# Minibinder design against Olivibacter SecB

A lone histidine, set on a strand between a lysine and an asparagine, marks the binding site on preprotein translocase subunit SecB from Olivibacter. The target sequence may cover just one domain. All structures here, and all verdicts on whether binding rises, falls or holds, are computed rather than measured.

Target: MEKKTIIAEKIHLVRILPSKEYFDHQYALADKELKLSIAQSTKHNSDKKSFKISLSVFLEYESQKIADYLYDFIFQVENLEEYVLKKEEKPLFSGILISTLLTIAYSTLRGILHTKLADTPLKDFILPIISPNELLKSKIKN

Starting minibinder (67 residues): MKKQYVYKFRITFTLPARLLKGLEFTIELLVEETEEGVLIKPINVRANGAEVKVEEEYKKEELEDFN

A model of the two together, with the target as the first chain:
Amino acid sequence: MEKKTIIAEKIHLVRILPSKEYFDHQYALADKELKLSIAQSTKHNSDKKSFKISLSVFLEYESQKIADYLYDFIFQVENLEEYVLKKEEKPLFSGILISTLLTIAYSTLRGILHTKLADTPLKDFILPIISPNELLKSKIKN
Amino acid sequence: MKKQYVYKFRITFTLPARLLKGLEFTIELLVEETEEGVLIKPINVRANGAEVKVEEEYKKEELEDFN
Repeated sequence: MEKKTIIAEKIHLVRILPSKEYFDHQYALADKELKLSIAQSTKHNSDKKSFKISLSVFLEYESQKIADYLYDFIFQVENLEEYVLKKEEKPLFSGILISTLLTIAYSTLRGILHTKLADTPLKDFILPIISPNELLKSKIKN
Repeated sequence: MKKQYVYKFRITFTLPARLLKGLEFTIELLVEETEEGVLIKPINVRANGAEVKVEEEYKKEELEDFN
């Protein structure tokens, strides 16, 4: 096979872990300049054929925390070895796999936050649309 | 033996609070496979309105195992 495709029945979202859930209900939003941060990190567990996508949504005003949500999404990929580009001590994983997991996790978080923020001044906030562009590039050193 | 890295990212929007209501933003992600790892990079982050500032941060970290 020259190109890898996603096999949906082999990807499982097995856990959703709310690591942080915080909203300051004393905060009034009017006429303030805010910082909204969206962050992502990725880790793997090769023994369990698993990935952890961690997504953070953080809102602050003048260094005061207003909202702080951190969710870990644990995926198990039955055929994980098929997405490993190089078999080395630390594997290099295919972009198609990572982008797929990230997209699933982010869309799931959008729904979770919409529900969690329903009784807050942020009830109309919906996470922005993310569209991954998969461009395969080789970067040659030297 | 090559070290393998993943990129984490953070996108920060600075905006007036009144713009959170009915917020419309788009984020496009470049997913690029390199010899060092998978790069996930926001590109073409767009927000409606001149009052929104966007900052992007990327941090290369060695791929970690989790328990």

The binder's first strand pairs with the target strand running through L34 to Q40, and its C-terminal tail lies against target H44. Substitutions always refer to the binder. Each round is compared with the baseline, the best design so far.

Round 1. I27F/V31I/I40P improves predicted binding and becomes the baseline. Binder I31 keeps the contact with target G95 and adds S99, L136 and a backbone hydrogen bond to K137. Position 40 moves from target I98 to L102, while F27 stays on target I130 but gives up backbone bonds to I129 and S131. Better packing against the target helix may outweigh that cost, though no substitution is isolated.

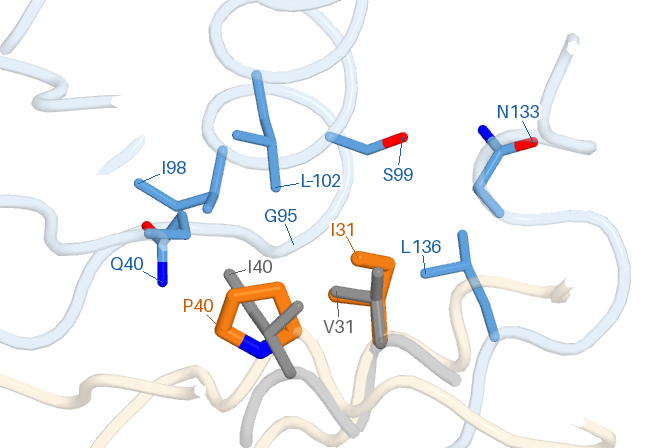
V31I and I40P near target G95, I98, S99 and L102, with old side chains gray, new ones orange and target residues blue. Here and below, any dashes link polar atoms that lie close in one sampled model; only those that persist from model to model count as bonds in the text.

Round 2. Y7K/L29V/N67F is expected to reduce affinity and is not kept. Binder F67 finds new packing on target V14, R15 and I74, and K7 retains the backbone bond to target Q40. The shorter V29, however, loses target I130, and binder I31 slips off target S99. Thinner hydrophobic packing is a plausible cause.

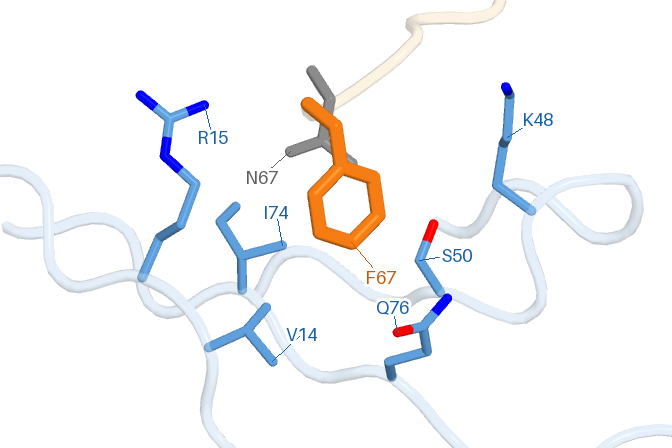
N67F with target V14, R15, S50, I74 and Q76.

Round 3. With F25L/L63V, predicted binding is essentially unchanged, and the baseline stands. Binder L25 keeps target P128 but no longer reaches I38. V63 settles against target N45, which the leucine only grazed. These small differences may cancel, or may each matter little.

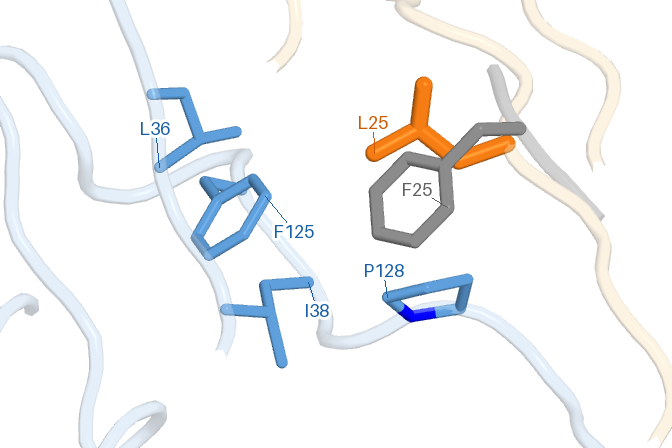
F25L with target L36, I38, F125 and P128.

Round 4. F9W/F13L/T26S/L30K gives a predicted gain, and all four are carried forward. Binder W9 spreads across target I38, A39 and Q40 and adds a hydrogen bond to Q40. L13 preserves the backbone pairing with target L36, S26 makes little contact, and K30 lets go of target L135. The broad indole is the likeliest contributor, although it is not tested alone.

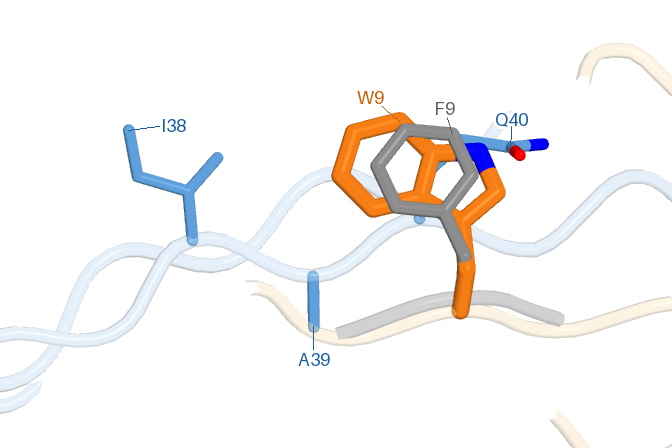
F9W with target I38, A39 and Q40.

Round 5. W9D/I31Y/E61W/F66Y is predicted to weaken binding greatly and is discarded. The binder shifts on the target. Its small, charged D9 loses target I38 and A39, Y31 leaves target G95, and W61 forfeits a salt bridge to target K43. Y66 touches only target N45, abandoning the pocket lined by F51, K52 and I74, which may not accommodate a hydroxyl.

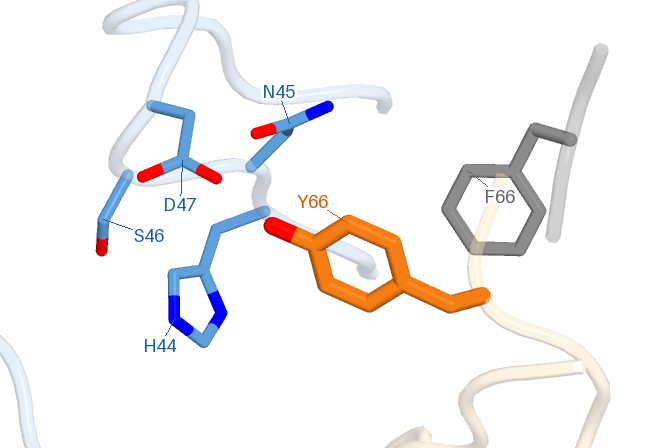
F66Y with target H44, N45, S46 and D47, the old binder laid onto the new pose.

Round 6. K2V/F27E/L29T/L63M brings a large predicted loss and is dropped. The model cannot place the binder reliably, so new contacts are unknown. In the baseline, binder F27 and L29 together cover target L102, Y106, P128 and I130. A carboxylate and a small polar side chain probably suit this nonpolar patch poorly.

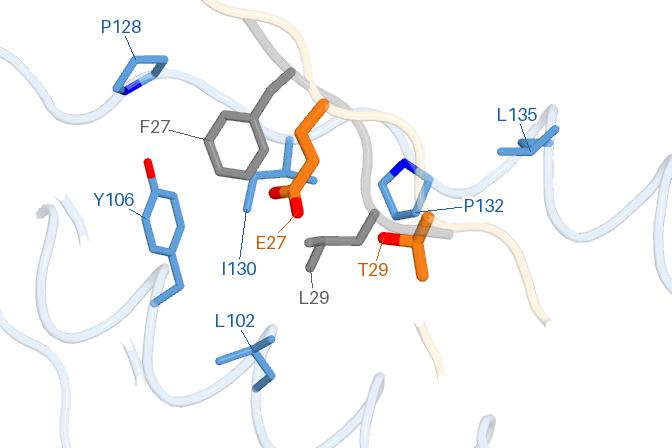
F27E and L29T with target L102, Y106, P128 and I130.

Round 7. Q4L/Y5E/T14E/A17E is expected to hurt badly, so the baseline stays. Binder E17 gains hydrogen bonds to target Y27 and the backbone of A30 to K32. But L4 cannot make glutamine's hydrogen bonds to target H44, and E14 loses target E33, possibly through repulsion. E5 still rests on target K90. The new bonds appear not to compensate.

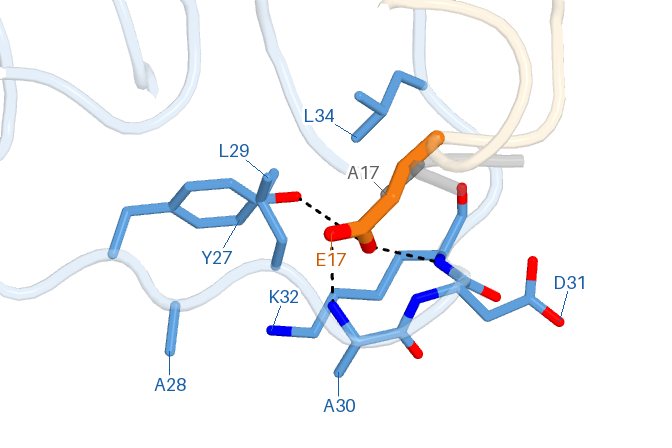
A17E with target Y27, L29, A30, D31, K32 and L34.

Round 8. Predicted binding is sharply reduced by W9H/L13Y/I31E/G37R, which is set aside. No trustworthy complex emerges to explain why. Histidine offers less surface than binder W9 laid over target I38 to Q40, and E31 would bring charge to where isoleucine packed on target G95 and S99. Either could contribute.

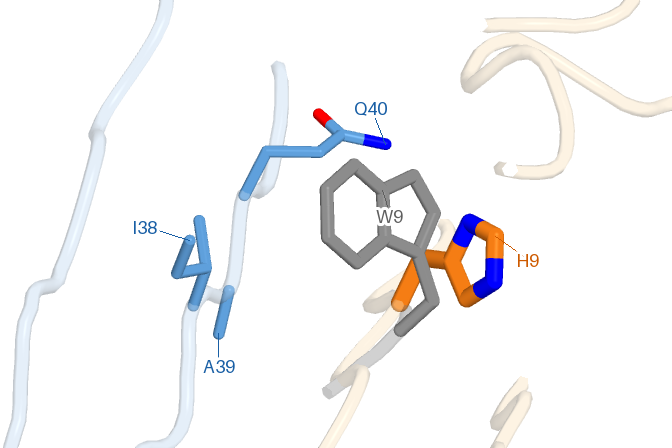
W9H with target I38, A39 and Q40.

Round 9. Q4F/L13F/L19E/P40I is a large predicted loss and is not adopted. Binder F4 packs on target H44 but cannot hydrogen bond to it, and loses K43. F13 keeps its backbone pairing, E19 stays clear of the target, and I40 adds target I98. The missing bonds to the histidine are one suspect, as is binder F27 leaving target P128.

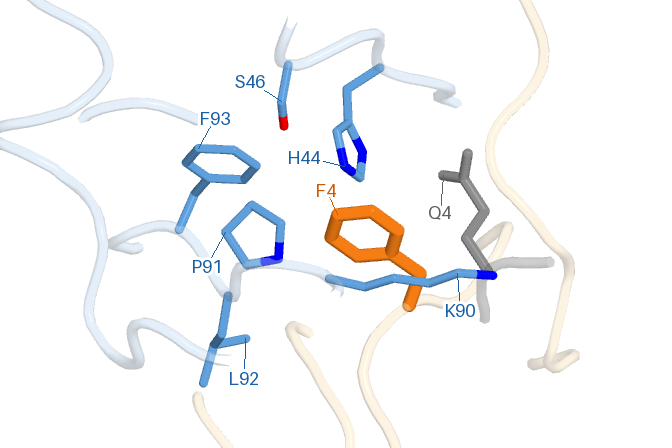
Q4F with target H44, S46, K90 and F93, the old binder laid onto the new pose.

Round 10. I11T/F25Y/F27R is expected to reduce affinity severely, and the baseline is retained. The binder's position is too uncertain to read contacts. All three substitutions add polarity: in the strand paired with target I38, at the ring touching target I38 and P128, and over target Y106 and I130. These nonpolar surroundings probably disfavor it.

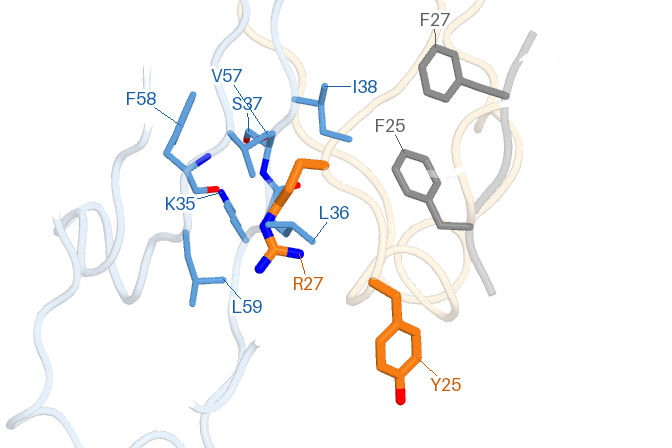
F27R and F25Y with target L36, I38, V57 and L59, the variant laid onto the earlier design's pose.

Round 11. W9F/L13F/F27V/P40I is predicted to weaken binding substantially and is left behind. Binder F9 loses target I38, A39 and the extra bond to Q40. V27 keeps target I130 and gains a backbone bond to S131, but misses Y106 and P128. I40 trades target L102 for I98, and F13 adds packing on target L36. All four residues remain hydrophobic, so size and shape seem to matter too.

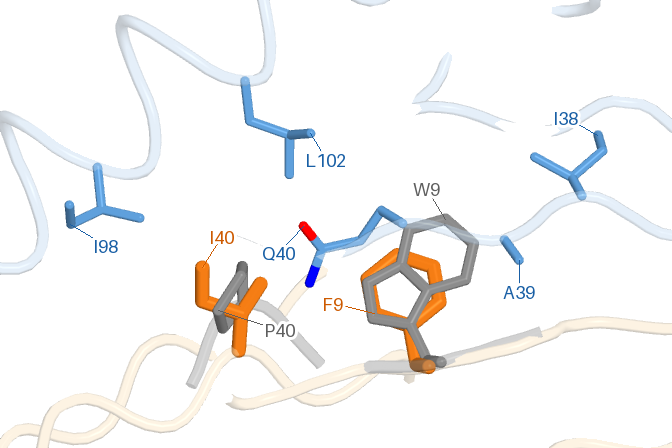
W9F and P40I with target I38, A39, Q40, I98 and L102.

Round 12. K60E/L63V is expected to enhance affinity and forms the new baseline. Binder K60 had no lasting target contact, whereas E60 forms a salt bridge with target K90. V63 packs on target N45, and binder K2 now pairs with target D47. Since L63V was part of the neutral round 3, the charge reversal is the likelier source, though the backgrounds differ.

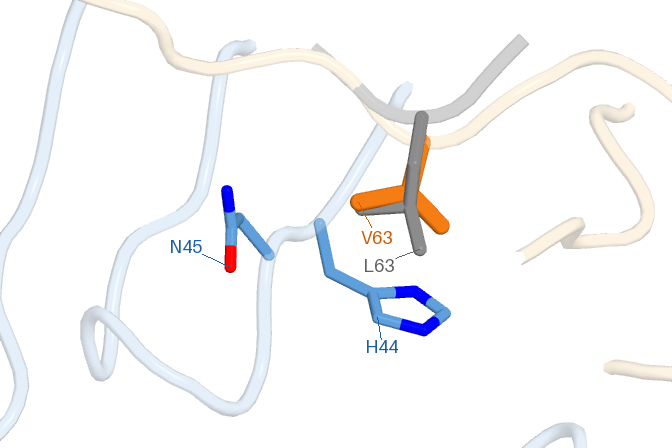
L63V with target H44 and N45.

Round 13. L13F/E28Q/I31F leaves predicted binding about level and is not taken up. Binder F13 keeps the backbone bond to target L36, and Q28 touches target E134. F31 leaves target G95 but reaches I98, L102 and L135, while binder L23 loses target F125. The helix seems to accept a larger hydrophobe without clear benefit.

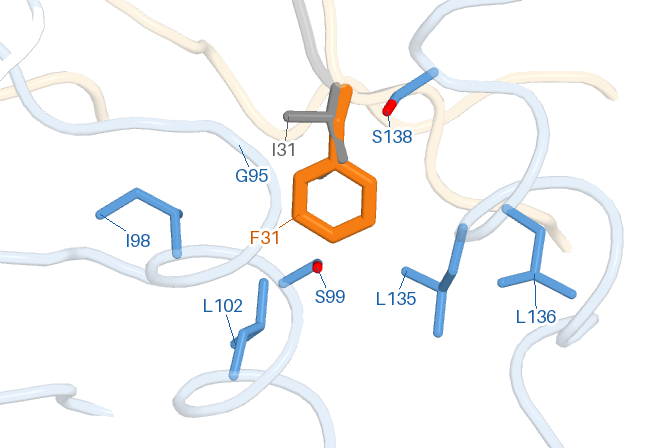
I31F with target G95, I98, S99, L102 and L135.

Round 14. For L13Y/I43N/F66H the predicted loss is large, and none is kept. Binder Y13 still pairs with target L36, and position 43 is off the interface before and after. H66 loses the entire pocket that phenylalanine filled among target K43, H44, F51, K52 and I74. As in round 5, a more polar ring seems a poor fit, although N43 might also disturb the binder's fold.

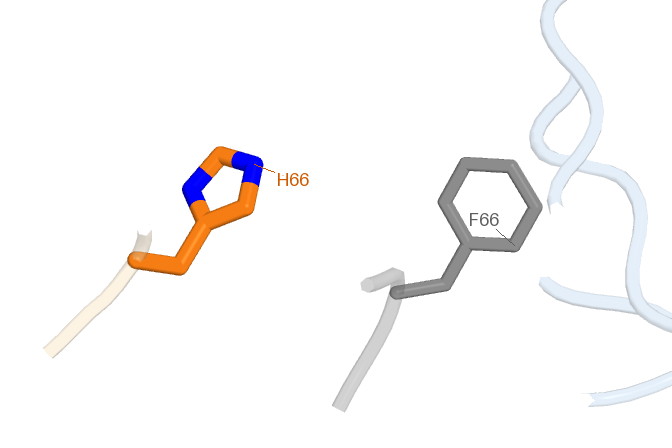
F66H, the old binder laid onto the new pose, with no target residue close enough to draw.

Round 15. Q4F/K30E is expected to hurt considerably and is rejected. Binder E30 gains a salt bridge to target K137, but F4 again lacks the hydrogen bonds to target H44, and binder E60 parts from target K90. Together with rounds 7 and 9, this suggests that packing alone cannot replace glutamine's amide.

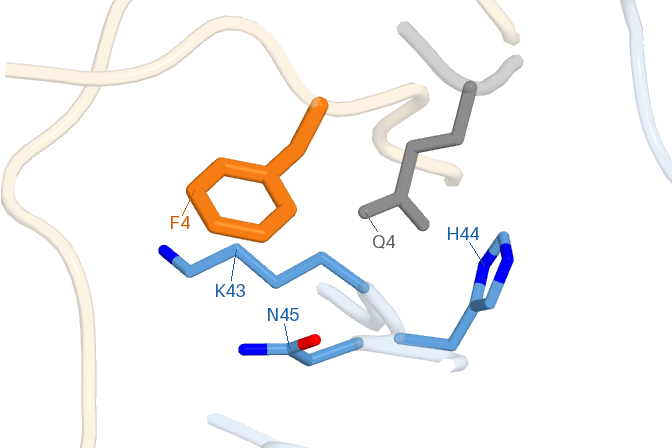
Q4F with target K43, H44 and N45, the old binder laid onto the new pose.

Round 16. With L13Q/F25L/K30A/E36K, predicted binding is greatly reduced, and the baseline holds. Binder Q13 keeps its backbone bond to target L36, L25 keeps target I38 and P128, and positions 30 and 36 make at most glancing contact. Binder R10 and T14 lose target F58 and K35, respectively, but the contacts do not readily explain so large a drop.

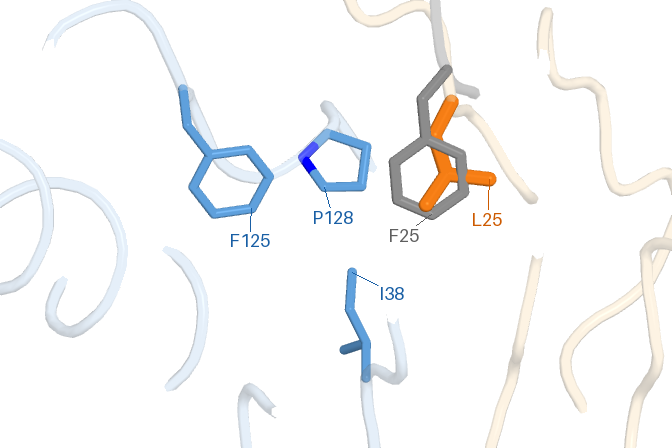
F25L with target I38, F125 and P128.

Round 17. W9Y/L23M/F27T is predicted to weaken binding markedly and is not retained. Binder M23 extends from target F125 to L36 and P128. However, Y9 loses target I38, A39 and the extra bond to Q40, and T27 loses target Y106 and P128. The resemblance to round 11 again suggests that these positions need their large rings.

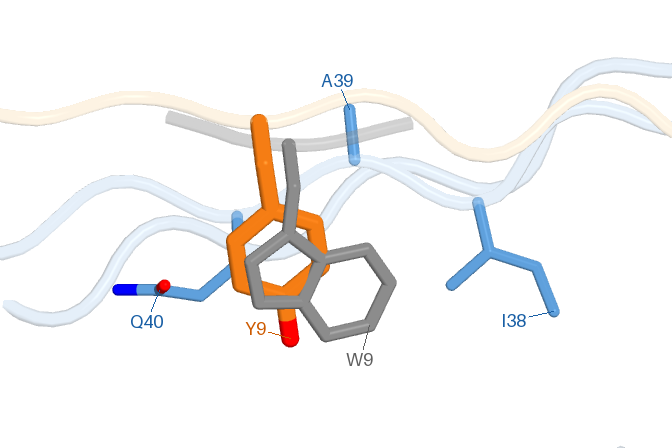
W9Y with target I38, A39 and Q40.

The best design comes from round 12 and carries F9W/F13L/T26S/I27F/L30K/V31I/I40P/K60E/L63V. Its predicted binding is greatly improved over the start, and its interface is modelled with confidence.

Final minibinder: MKKQYVYKWRITLTLPARLLKGLEFSFELKIEETEEGVLPKPINVRANGAEVKVEEEYKEEEVEDFN

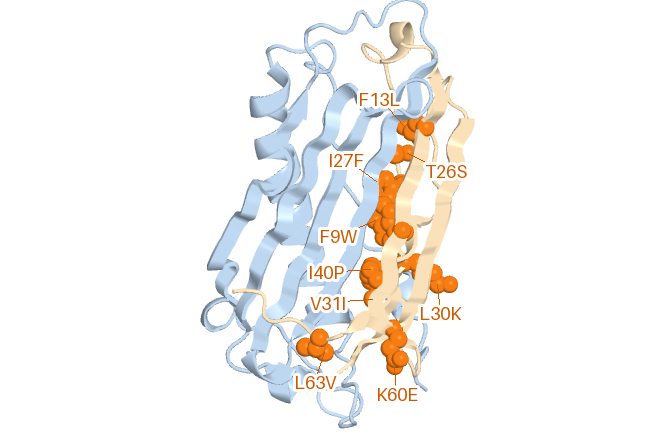
The final complex, with the target pale blue, the binder pale orange and side chains that differ from the start as orange spheres.

## What the predictions favor

The predictions favor a binder strand, positions 9 to 15, paired with target L34 to Q40, with tryptophan at 9 covering target I38 to Q40. Binder position 13 appears to accept leucine or phenylalanine. The nonpolar target patch of L102, Y106, P128 and I130 suits binder F27 and L29. Along the target helix, the preferred arrangement is isoleucine or phenylalanine at binder 31 and proline at 40.

Around target H44, the models favor binder Q4 for hydrogen bonding and F66 to fill the neighboring pocket. Acidic binder residues at 60, 61, 64 and 65 complement target K90, K43, K52 and K48.

Avoid smaller or more polar side chains at binder 9, 27 and 29, polar rings at 66, charge at 31 and hydrophobes at 4. Every round combines substitutions, so these preferences for individual positions remain inferences.